Mutations of a minibinder against a DUF4760 domain-containing protein

The surface covered by the binder was a helical face of a DUF4760 domain-containing protein from Gammaproteobacteria, where hydrophobic side chains lay among polar and charged ones. The 65-residue minibinder met this face with its first and third helices. All structures and binding effects described here were computed rather than measured, and may be mistaken.

Target sequence: MEDALIGLAGLLIGILLNEYYRRSSRIEKYSSQVFEKRLEVYEGLMSEVKQAADIISDLVENPNIDVDKKKEIAFHAGLAVATYTDRHQFYLNEEISVHCTMVFIRTPDIFEETTNEQELKLFRMSTKETYEMIRSEAGIVELDSLFRSITKSSPGGELIEYYRKAKKAHARKA

Starting binder: MEERKFAKIALRFLARWFKKNPEAFEKVLEKHGDDFEFVADNIDDPDNDAAIFSLLYKIYSAARR

Each variant carried one mutation and was compared with the template, the best design up to that point.

1. With valine in place of Ala10, in the binder's first helix, the modelled interface deteriorated sharply. Alanine had only grazed target Thr101, Met102 and Ile105, and the variant could not be placed reliably on the target. A branched side chain may have needed more room than the site offered.

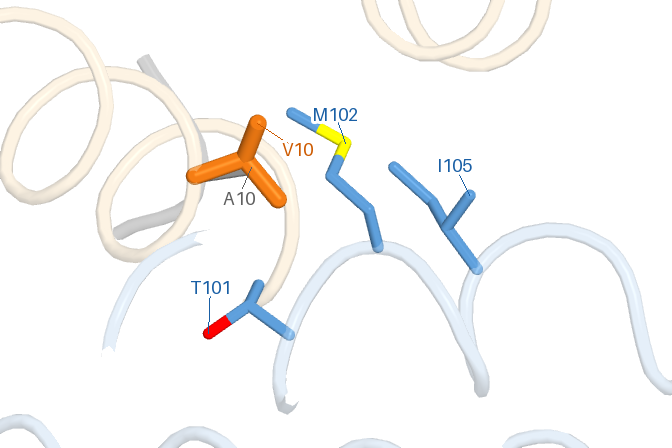
Valine (new, orange) in place of Ala10 (old, gray), overlaid on the template's pose beside target Thr101, Met102 and Ile105 (blue). In every panel, a dashed line is a polar contact in that particular model; a bond that most other predictions lack is treated as absent in the text.

2. Glutamate in place of Arg64, in the third helix, was predicted to be strongly deleterious. Arginine had formed a salt bridge with target Glu129, and no dependable binding arrangement emerged for the variant. Reversing the charge probably turned attraction into repulsion.

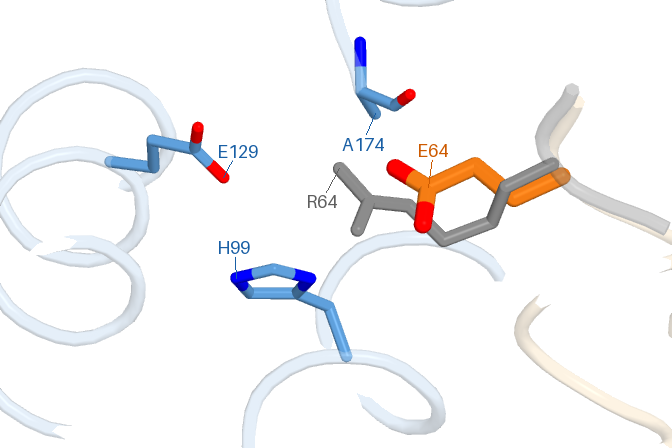
Glutamate in place of Arg64, with target His99 and Glu129.

3. Glutamine in place of Phe13, in the first helix, greatly improved the modelled interface. Phenylalanine had rested against target Thr85, Asp86, Gln89, Ser97 and Val98, a mostly polar group. Glutamine still touched Ser97 and Val98 and made hydrogen bonds to target Thr85 and Thr101, suggesting that its amide satisfied hydroxyls that a phenyl ring could not. Although binder Arg16 lost its salt bridge to target Glu94, this variant became the template.

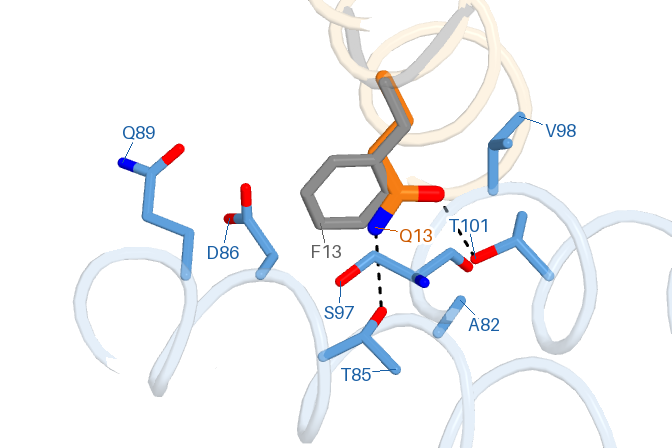
Glutamine in place of Phe13, with target Thr85, Ser97, Val98 and Thr101.

4. Phenylalanine in place of Lys20, in the first helix, was predicted to be neutral and was not retained. The ring lay against target Glu94, as lysine had, but could not form the salt bridge. That ion pair apparently contributed little, although new hydrogen bonds from binder Arg16 to the target backbone may have compensated.

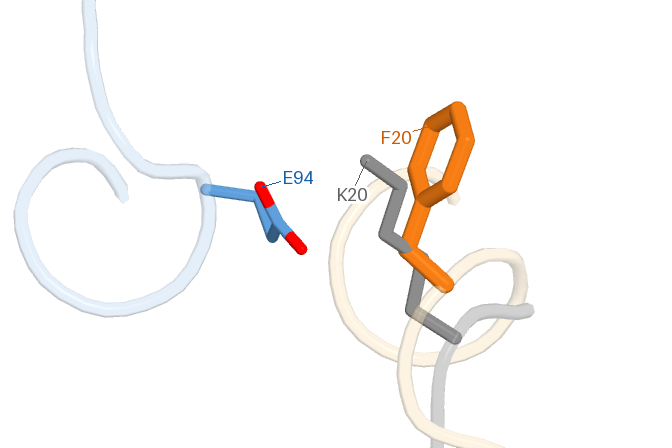
Phenylalanine in place of Lys20, with target Glu94.

5. Histidine in place of Trp17, in the first helix, caused a large deterioration of the modelled interface. Both rings contacted target Glu95 and Val98, so a change of partners did not explain the result. The smaller, more polar imidazole may have covered the valine less well than the indole.

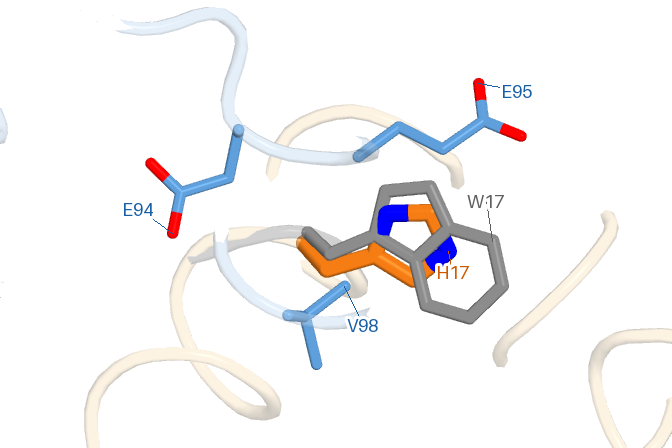
Histidine in place of Trp17, with target Glu94, Glu95 and Val98.

6. Valine in place of Ala10, now on the Gln13 template, was predicted to be deleterious. Valine pressed against target Met102, which alanine had only brushed, but binder Leu56 and Tyr57 both lost contact with that methionine. The added bulk may have held the third helix away.

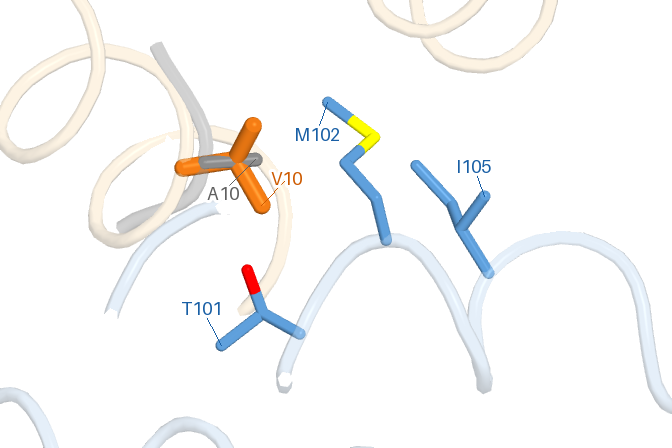
Valine in place of Ala10, with target Thr101, Met102 and Ile105.

7. Alanine in place of Tyr57, in the third helix, left the modelled interface about as favorable as before. Tyrosine had touched target Met102, Ile105, Arg106 and Leu122, whereas alanine reached only Arg106. The ring thus seemed dispensable despite its broad contact, though it stayed in the template.

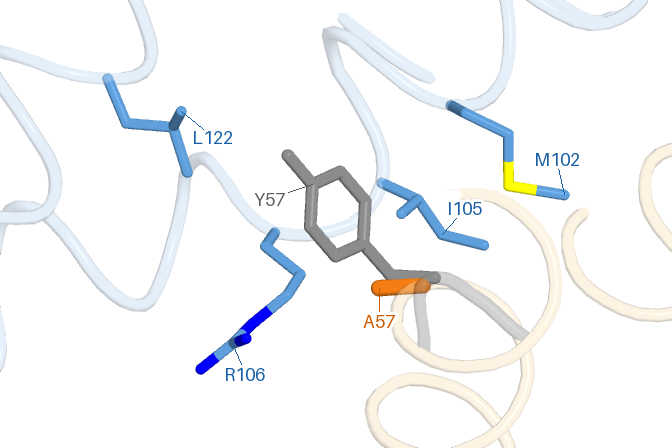
Alanine in place of Tyr57, with target Met102, Ile105, Arg106 and Leu122.

8. With glutamine in place of Tyr60, in the third helix, the modelled interface deteriorated severely. Tyrosine had covered target Val98, His99 and Met102 and hydrogen-bonded to His99. Glutamine left Val98 and His99, bonding instead to target Arg106 and the Met102 backbone. These new polar links apparently could not replace the aromatic packing.

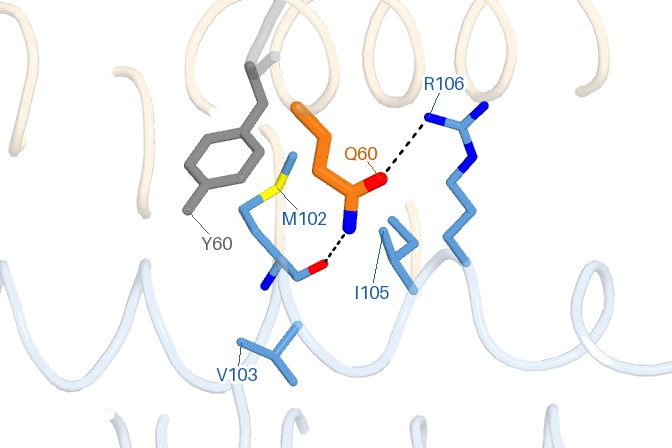
Glutamine in place of Tyr60, with the template overlaid on the variant's pose beside target Met102 and Arg106.

9. Histidine in place of Gln13 was predicted to be neutral, and glutamine was kept. Histidine preserved the hydrogen bond to target Thr85 and the contacts with Ser97 and Val98, while bonding to target Glu94 instead of Thr101. This supported a preference for hydrogen-bonding side chains at this site.

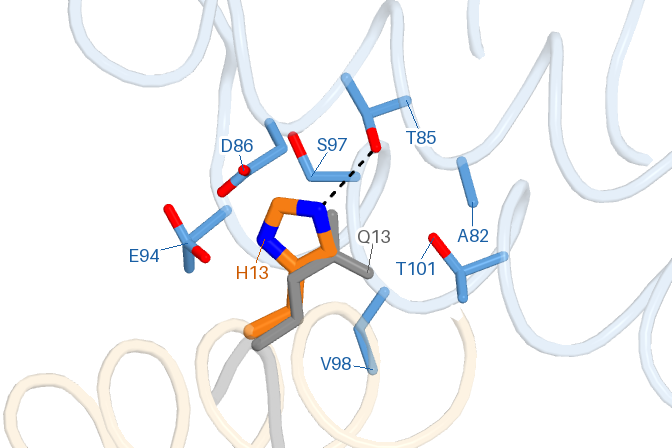
Histidine in place of Gln13, with target Thr85, Glu94, Ser97, Val98 and Thr101.

10. For aspartate in place of Ala10, the predicted effect was highly deleterious. The variant found no convincing position on the target. Alanine had sat close to target Thr101, Met102 and Ile105, where a carboxylate would probably have been crowded and stripped of water.

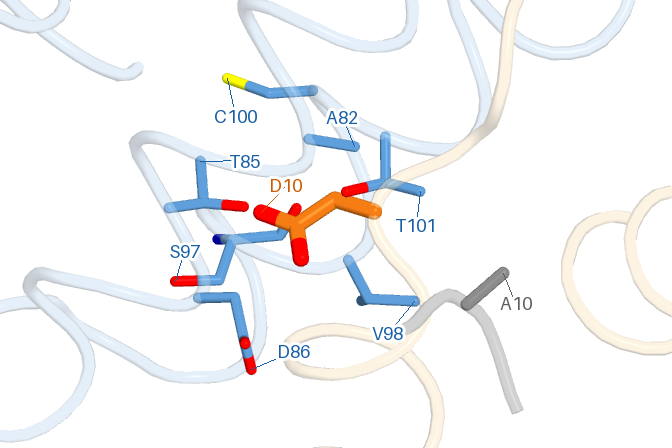
Aspartate in place of Ala10, overlaid on the template's pose with target Thr85, Val98 and Thr101.

11. Valine in place of Leu56, in the third helix, made the modelled interface deteriorate greatly. Leucine had reached target Met102 and Ile105, but valine made no lasting contact with the target. The binder shifted, and its Gln13 lost the hydrogen bond to target Thr85. Hydrophobic character without sufficient reach seemed inadequate.

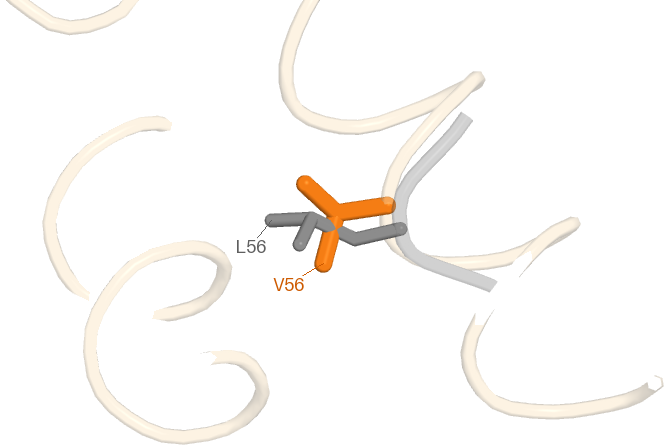
Valine in place of Leu56, with the template overlaid on the variant's pose and no target residue drawn.

12. Leucine in place of Tyr60 was predicted to be strongly deleterious. It retained contact with target Met102 but gave up Val98 and His99, including the hydrogen bond. A shorter, aliphatic side chain appeared unable to span this patch.

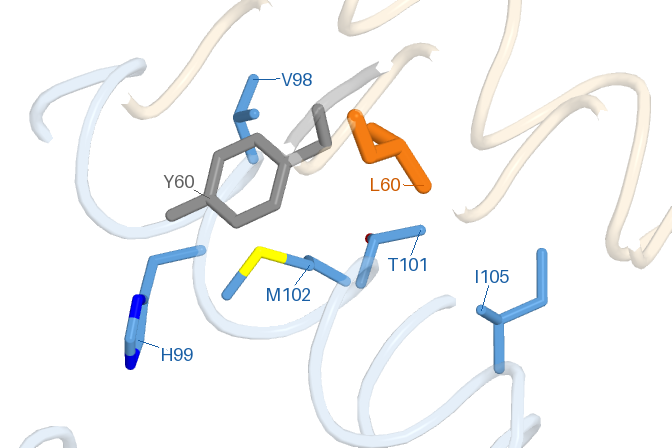
Leucine in place of Tyr60, with target Val98, His99 and Met102.

13. With tryptophan in place of Lys20, the modelled interface neither improved nor deteriorated appreciably, and lysine remained. Like phenylalanine, tryptophan leaned on target Glu94 without a salt bridge, again suggesting that the charge was optional.

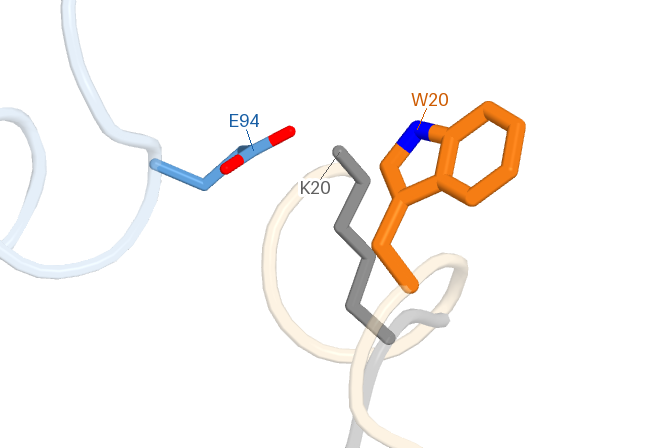
Tryptophan in place of Lys20, with target Glu94.

14. Phenylalanine in place of Ser61, in the third helix, was predicted to be beneficial. Serine had made no persistent contact with the target, whereas the ring settled against target His99 and Met102. Binder Ala10 also gained contact with that methionine. The benefit plausibly came from burying more surface beside binder Tyr60. This variant, carrying Gln13 and Phe61, became the template.

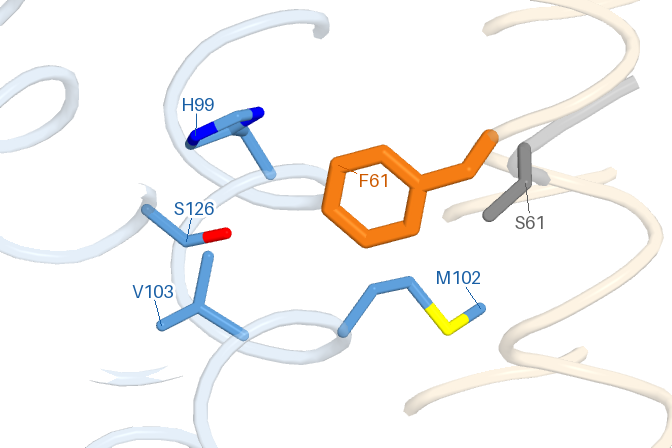
Phenylalanine in place of Ser61, with target His99, Met102, Val103 and Ser126.

15. Histidine in place of Tyr57 had a neutral predicted effect and was not adopted. Both rings lay against target Ile105 and Arg106. As with alanine, the position appeared tolerant.

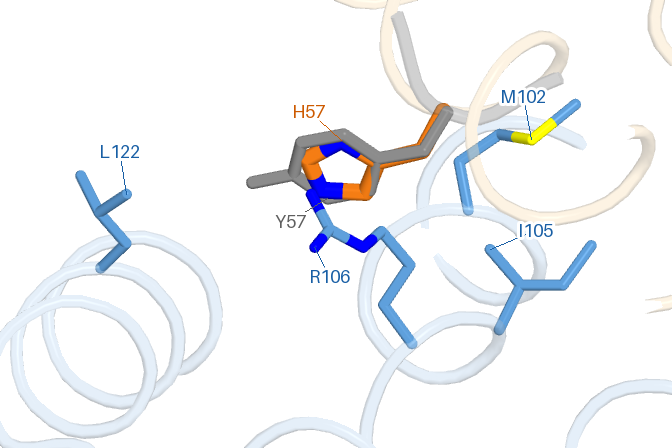
Histidine in place of Tyr57, with target Ile105 and Arg106.

16. Aspartate in place of Ser54, in the third helix, was predicted to be neutral, so serine stayed. Serine had only skimmed target Arg106. Aspartate formed a salt bridge with it but also approached target Asp109, and the attraction and repulsion may have cancelled.

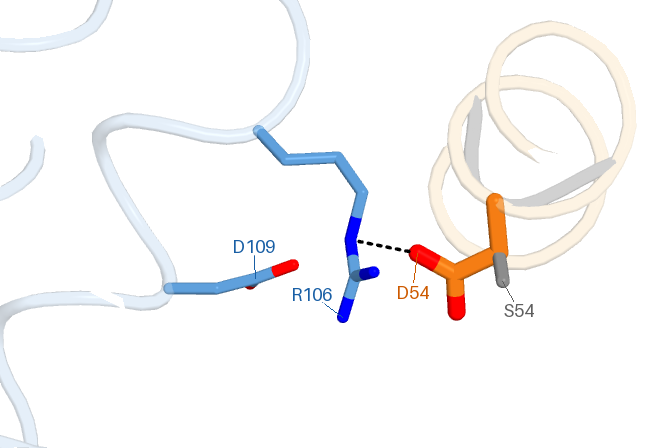
Aspartate in place of Ser54, with the template overlaid on the variant's pose beside target Arg106 and Asp109.

17. With phenylalanine in place of Leu14, in the first helix, the modelled interface deteriorated steeply. The ring kept leucine's contacts with target Val98 and Met102, but binder Ala10, Phe53 and Leu56 parted from target Met102, Phe75 and Ile105, respectively. The larger side chain may have acted as a wedge.

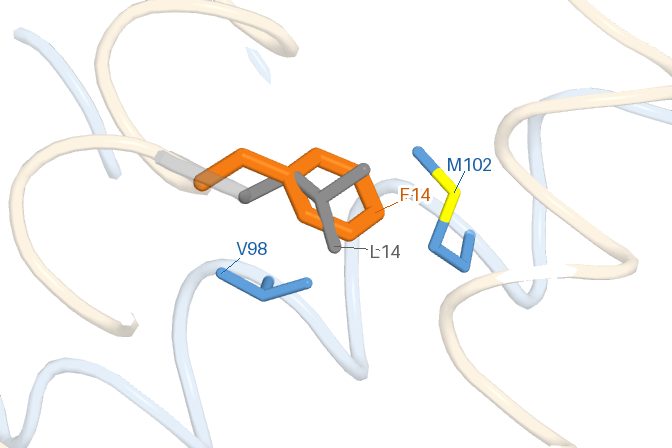
Phenylalanine in place of Leu14, with target Val98 and Met102.

18. Histidine in place of Tyr60 was predicted to be highly deleterious. It preserved the contacts with target Val98, His99 and Met102, and even a hydrogen bond to His99, although binder Leu14 lost touch with Met102. The contacts explained little of so large an effect. Together with the glutamine and leucine variants, the result suggested that tyrosine's full size and shape mattered.

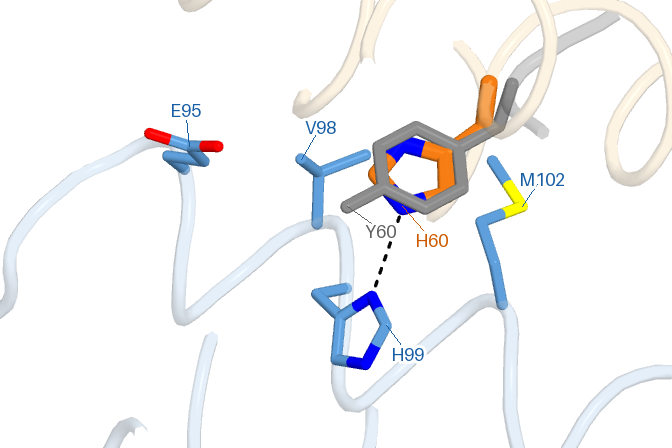
Histidine in place of Tyr60, with target Val98, His99 and Met102.

The best design overall was variant 14, with glutamine in place of Phe13 and phenylalanine in place of Ser61. Its interface was modelled with confidence and was greatly improved over that of the starting binder.

Final binder: MEERKFAKIALRQLARWFKKNPEAFEKVLEKHGDDFEFVADNIDDPDNDAAIFSLLYKIYFAARR

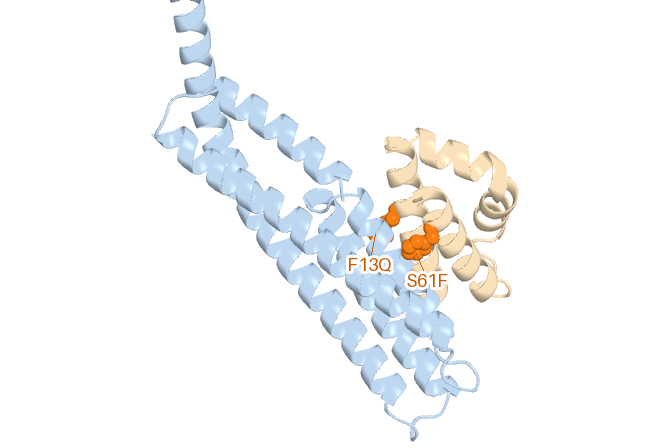
The final complex, with the target pale blue, the binder pale orange, and binder Gln13 and Phe61 as orange spheres.

The predictions favored a binder that closely covered target Val98, His99, Met102 and Ile105. On the binder, this meant a small residue at position 10, leucines at 14 and 56, tryptophan at 17, tyrosine at 60 and phenylalanine at 61. They also favored a hydrogen-bonding side chain at 13, facing target Thr85, and arginine over glutamate at 64, opposite target Glu129. Binder Phe6 made broad contact around target Phe75 and Leu79 but was never varied, while binder positions 20, 54 and 57 tolerated the mutations tried. The predictions argued against added bulk at 10 or 14, negative charge at 10 or 64, and smaller side chains at 17, 56 or 60.